Designing a minibinder against antitoxin HicB from Lachnospiraceae

Target sequence: MKNIMEYKDYLGSVEFSEEDEMFFGRVLGIHSLISYEDDNAKGLISDFHNSVDEYLKWCEGEERKAEKAYNR

Starting binder: SEEEKEERRKIRRKINKLFFKIREILKEMVKEGKLKDKELKEELRNLAKQLRKLPPYYRPNYKEYVENVFKIVDIFLQ

All structures and binding outcomes here come from computation rather than experiment.

1. Problem: Binder Y65, in helix 3, hydrogen-bonds to the target's H31 backbone and rests against target L33. Does Y65P make the binder stickier? Solution: No, it is predicted to be about equally sticky, so the start remains the baseline. Proline keeps only the L33 contact, but a new hydrogen bond from binder Y62 to target S35 may compensate.

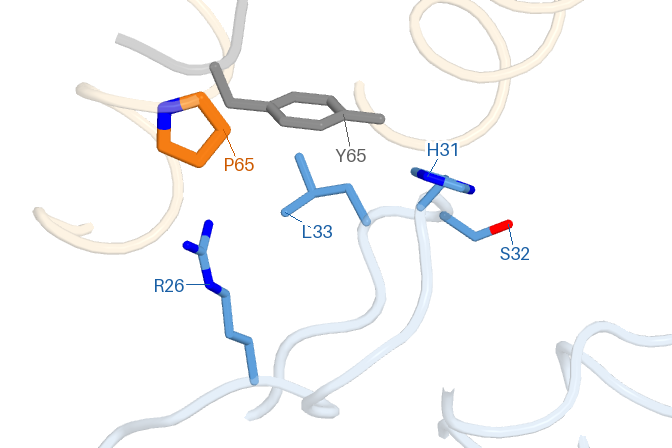
Y65P near target H31 and L33, with the old side chain gray, the new one orange and target residues blue. The close-ups each come from a single predicted structure, whose polar contacts are dashed; the text counts only contacts that most of the models share.

2. Problem: Binder R9, in helix 1, forms salt bridges with target D38 and D47. What would you expect from R9K? Solution: Expect stronger binding, and this design becomes the baseline. Lysine keeps the positive charge but bridges only to D38, so the contacts do not explain the gain.

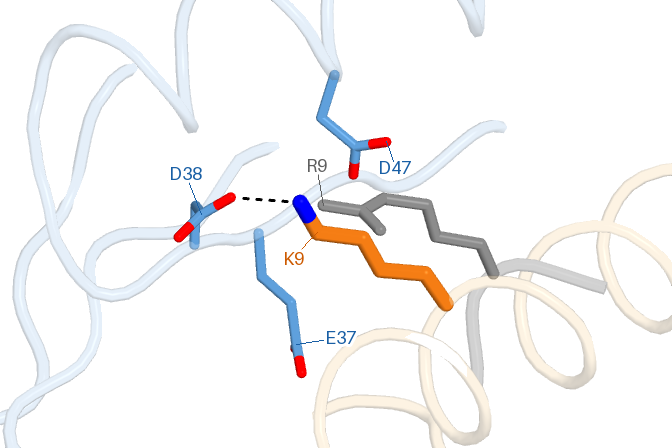
R9K beside target E37, D38 and D47.

3. Problem: Binder loop residue R59 pairs with target D20 and E37 and touches target F24. Would R59Y disrupt binding? Solution: No, predicted binding looks undisturbed, and the baseline stays. Tyrosine finds no lasting partner, while binder N16 gains a hydrogen bond to target S35. The arginine's salt bridges seem dispensable here.

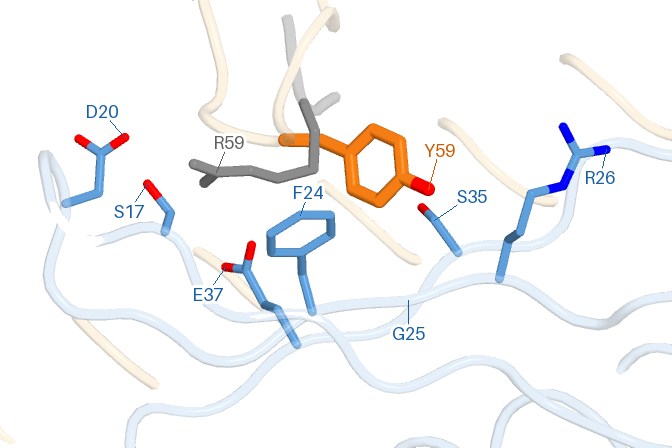
R59Y near target D20, F24 and E37.

4. Problem: Binder loop residue N61 only grazes target E15 and F24. Does N61Y make the binder stickier? Solution: Yes, it is predicted to be stickier, and the swap is kept. Tyrosine settles against F24, probably because its larger ring reaches aromatic surface that asparagine could hardly cover.

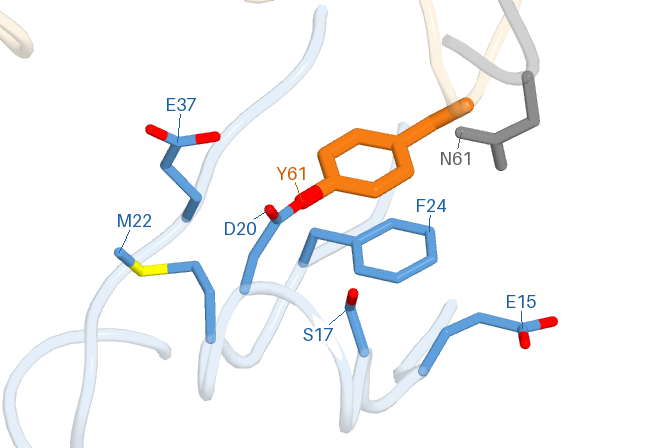
N61Y near target E15, M22 and F24.

5. Problem: In binder helix 1, K17 lies against target W58 and K21 has no steady partner. Binder loop residue Y62 hydrogen-bonds to the target backbone at G25 and R26 and contacts R26 and L33. What would you expect from K17L, K21R and Y62V? Solution: Expect weaker binding, leaving the baseline unchanged. L17 keeps target W58 and R21 bridges to target E62, but V62 only brushes target L33 and S35. Losing the tyrosine is a plausible cause, though it is not isolated.

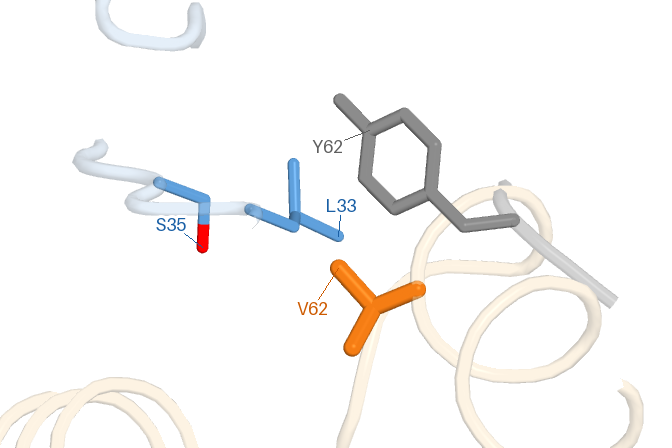
Y62V near target L33 and S35, with the old binder laid onto the new pose.

6. Problem: Binder R13, in helix 1, bridges to target D47 and touches E54. In the binder's loop, Y61 meets target F24, and Y62 meets target G25, R26 and L33. Would R13Q, Y61D and Y62V disrupt binding? Solution: Yes, predicted binding falls sharply, and the swaps are dropped. Q13 hydrogen-bonds to target E54, D61 and V62 scarcely reach the target, and the binder shifts position. Removing both rings may loosen the loop's hold.

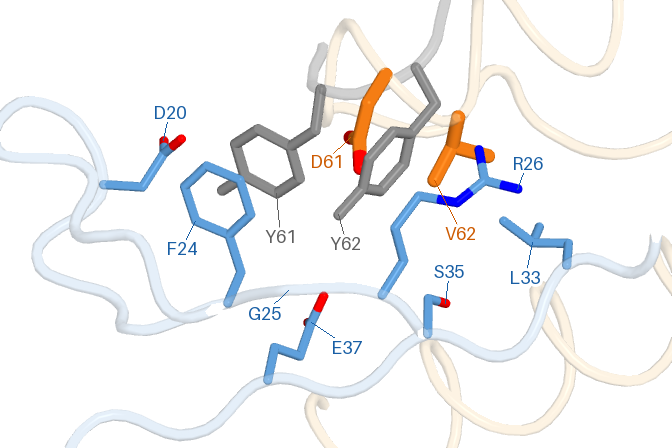
Y61D and Y62V near target F24, R26 and L33.

7. Problem: Binder R13 still engages target D47 and E54. Does R13N alone make the binder stickier? Solution: No, it is predicted to be far less sticky, and the baseline stays. Asparagine merely skims target W58, and binder R12 and Y65 also lose contacts. In this setting, the short, neutral side chain apparently cannot replace arginine's reach to the acids.

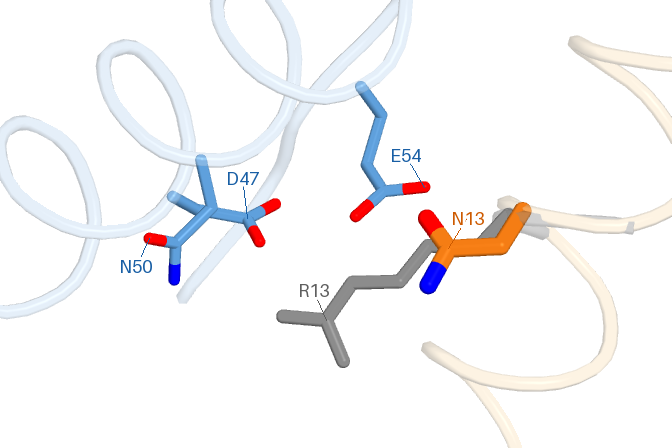
R13N near target D47, N50 and E54.

8. Problem: In binder helix 1, K17 touches target W58 and R23 touches target H31. Binder P55, in helix 2, has no steady partner. What would you expect from K17L, R23Y and P55E? Solution: Expect stronger binding, and all three join the baseline. L17 stays on target W58, and E55 remains unengaged. Y23 hydrogen-bonds to target H31 and lies against H31 and S32. That fit may help, but no swap can be credited alone.

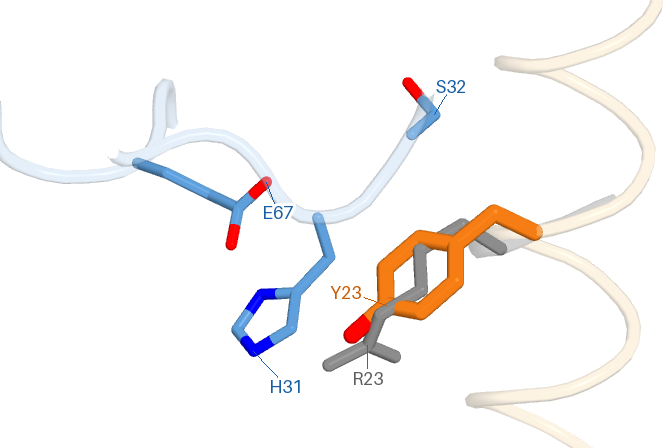
R23Y near target H31, S32 and E67.

9. Problem: Along binder helix 1, K5 bridges to target D38 and D39, and K9 engages target D38 and D47. Binder R12 bridges to target D47, hydrogen-bonds to the S35 backbone and lies along S35 to E37. Would K5M, K9R and R12M disrupt binding? Solution: Yes, modelled binding weakens, so the baseline stays. R9 bridges to target D38, but both methionines make only glancing contact. Removing positive charges opposite an acidic patch probably hurts, as may undoing R9K.

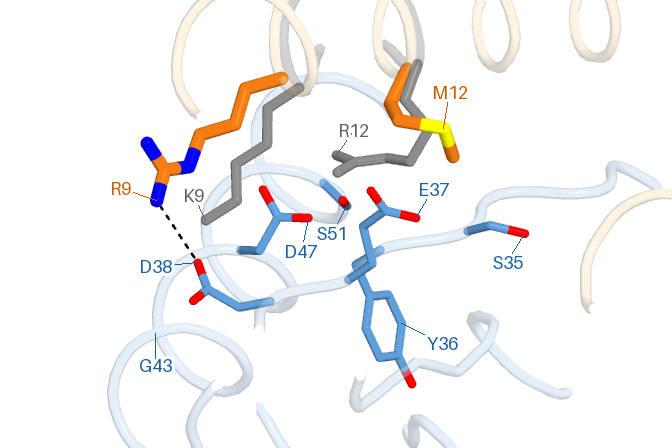
R12M and K9R near target S35, E37, D38 and D47.

10. Problem: Binder I75, in helix 3, makes no lasting target contact. Does I75E make the binder stickier? Solution: No, it is predicted to be much less sticky, and isoleucine stays. Glutamate has no target partner either, yet binder K9 and R12 lose contacts. A charge at this hydrophobic position may disturb the binder's helix packing, although the contacts cannot establish that.

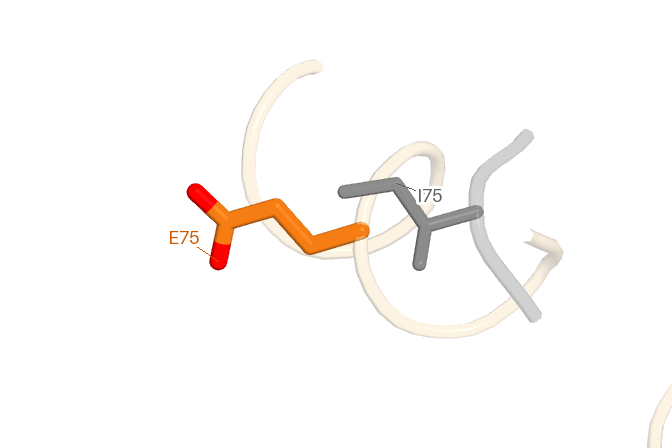
I75E, with no target residue close enough to draw.

11. Problem: In binder helix 1, R13 bridges to target D47 and E54, and E24 to target R64. Binder K41, in helix 2, has no steady partner. What would you expect from R13N, E24N and K41R? Solution: Expect stronger binding, and this becomes the baseline. N13 grazes target N50 and W58, N24 rests on target R64, and R41 stays unengaged. Binder F20 gains contact with target E62. These contacts hardly explain the gain. Since R13N alone fares badly, its effect seems to depend on the surrounding sequence.

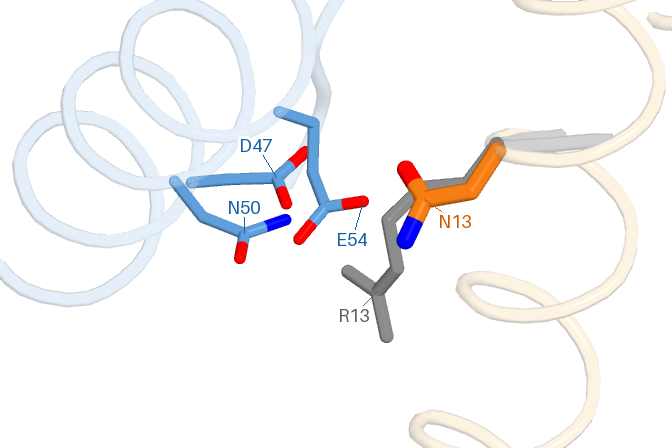
R13N beside target D47, N50 and E54.

12. Problem: Binder N24 rests on target R64. Would N24D disrupt binding? Solution: Yes, predicted binding is severely disrupted, and asparagine stays. Aspartate bridges to R64 and touches target W58, but binder N16 loses target I34 and W58, and binder F20 loses target C59. The new charge pair may come at the expense of packing along helix 1.

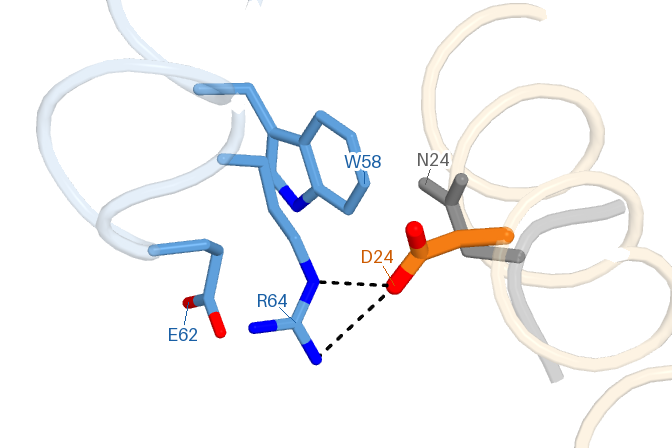
N24D near target W58, E62 and R64.

13. Problem: Binder helix 1 residues L17, F19 and N24 touch target W58, L33 and R64, respectively. Do L17Y, F19V and N24Y make the binder stickier? Solution: No, it is predicted to be less sticky, and the baseline stays. Each position keeps its partner, and Y24 adds target E62. However, binder Y23 and Y61 lose hydrogen bonds to target H31 and D20, suggesting that the altered sizes disturb the fit elsewhere.

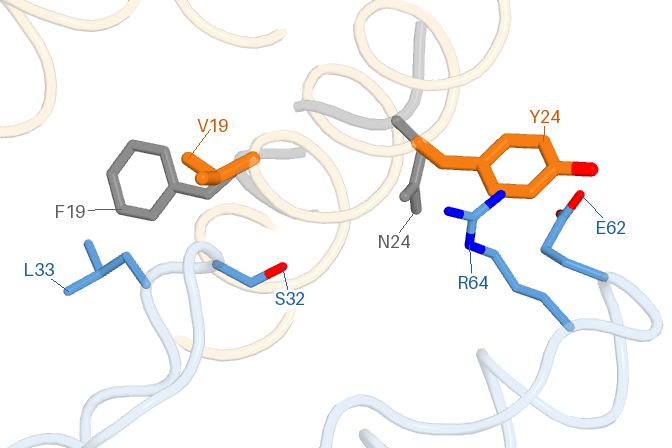
N24Y and F19V near target L33, E62 and R64.

14. Problem: Binder K9 engages target D38 and D47. Binder N16, in helix 1, hydrogen-bonds to target S35 and touches I34 and W58, while binder Y65 bonds to the target's L33 backbone. What would you expect from K9Y, N16D and Y65I? Solution: Expect far weaker binding, and the swaps are dropped. No reliable bound arrangement emerges, so there are no new contacts to interpret. Making the binder more negative may work against this acidic target.

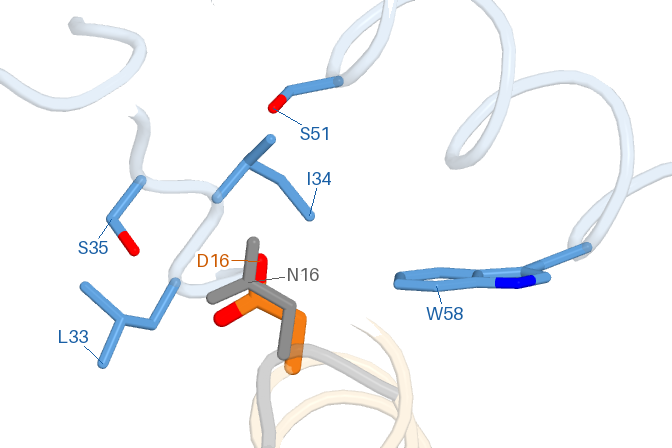
N16D near target I34, S35 and W58.

15. Problem: Binder N16 meets target I34, S35 and W58, and binder Y23 meets target H31 and S32. Binder Y61 touches target M22 and F24 and hydrogen-bonds to D20, S35 and E37. Would N16D, Y23R and Y61N disrupt binding? Solution: Yes, predicted binding drops steeply, and the baseline stays. D16 keeps its bonds to target S35, R23 touches target H31 and bridges to E67, and N61 meets only target F24 and R26. Losing the Y61 network probably contributes, consistent with design 4.

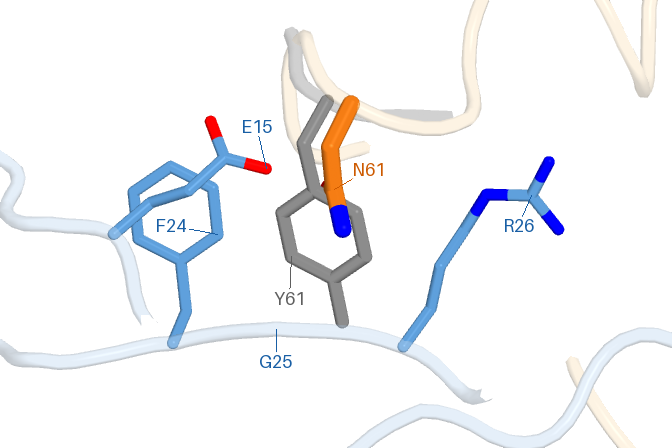
Y61N near target F24 and R26, with the old binder laid onto the new pose.

16. Problem: Binder R12 engages target S35 and D47, binder loop residue P60 touches target E19 and D20, and binder Y65 holds target L33. Do R12K, P60K and Y65I make the binder stickier? Solution: No, it is predicted to be far less sticky, and the baseline stays. K12 keeps both partners, K60 bridges to target E19, and I65 moves to target R26. Binder N16 loses target W58, and binder F20 loses target C59 and E62. Helix 1 may sit less snugly, but the responsible swap is unclear.

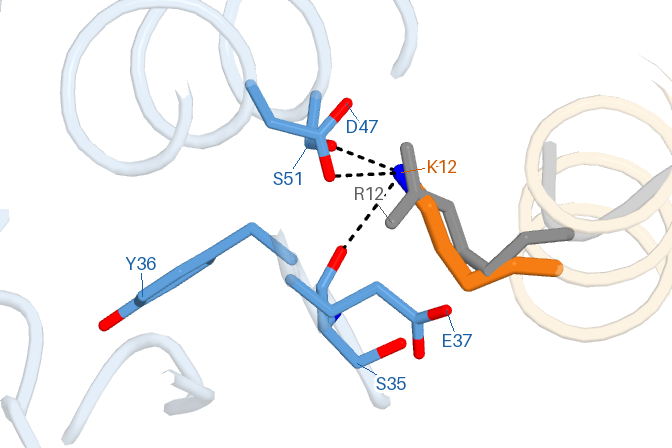
R12K near target S35, Y36, D47 and S51.

Design 11 is the best overall and is predicted to bind far better than the start. It carries R9K, R13N, K17L, R23Y, E24N, K41R, P55E and N61Y.

Final binder: SEEEKEERKKIRNKINLLFFKIYNILKEMVKEGKLKDKELREELRNLAKQLRKLEPYYRPYYKEYVENVFKIVDIFLQ

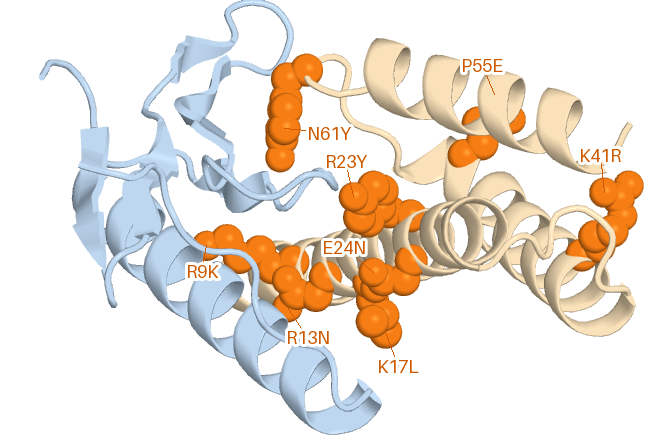
The final complex, with the target pale blue, the binder pale orange and side chains that differ from the start as orange spheres.

The predictions favor positive side chains at binder positions 5, 9 and 12, facing target D38, D39 and D47, with lysine preferred at 9. Further along helix 1, the best design places a hydrogen-bonding amide at 16 against target S35, and hydrophobic L17, F19 and F20 over target L33, Y55 and W58. At binder position 24, neutral asparagine is favored over aspartate.

The predictions also favor tyrosines that combine ring contact with hydrogen bonding. The clearest case is binder Y61, against target F24. Support for binder Y23 and Y62 comes only from combined swaps, and Y65 tolerates proline in the starting design. The computed results argue against stripping the positive patch, shrinking the loop tyrosines, placing glutamate at binder position 75, or gaining a salt bridge at the cost of packing around binder N16 and F20.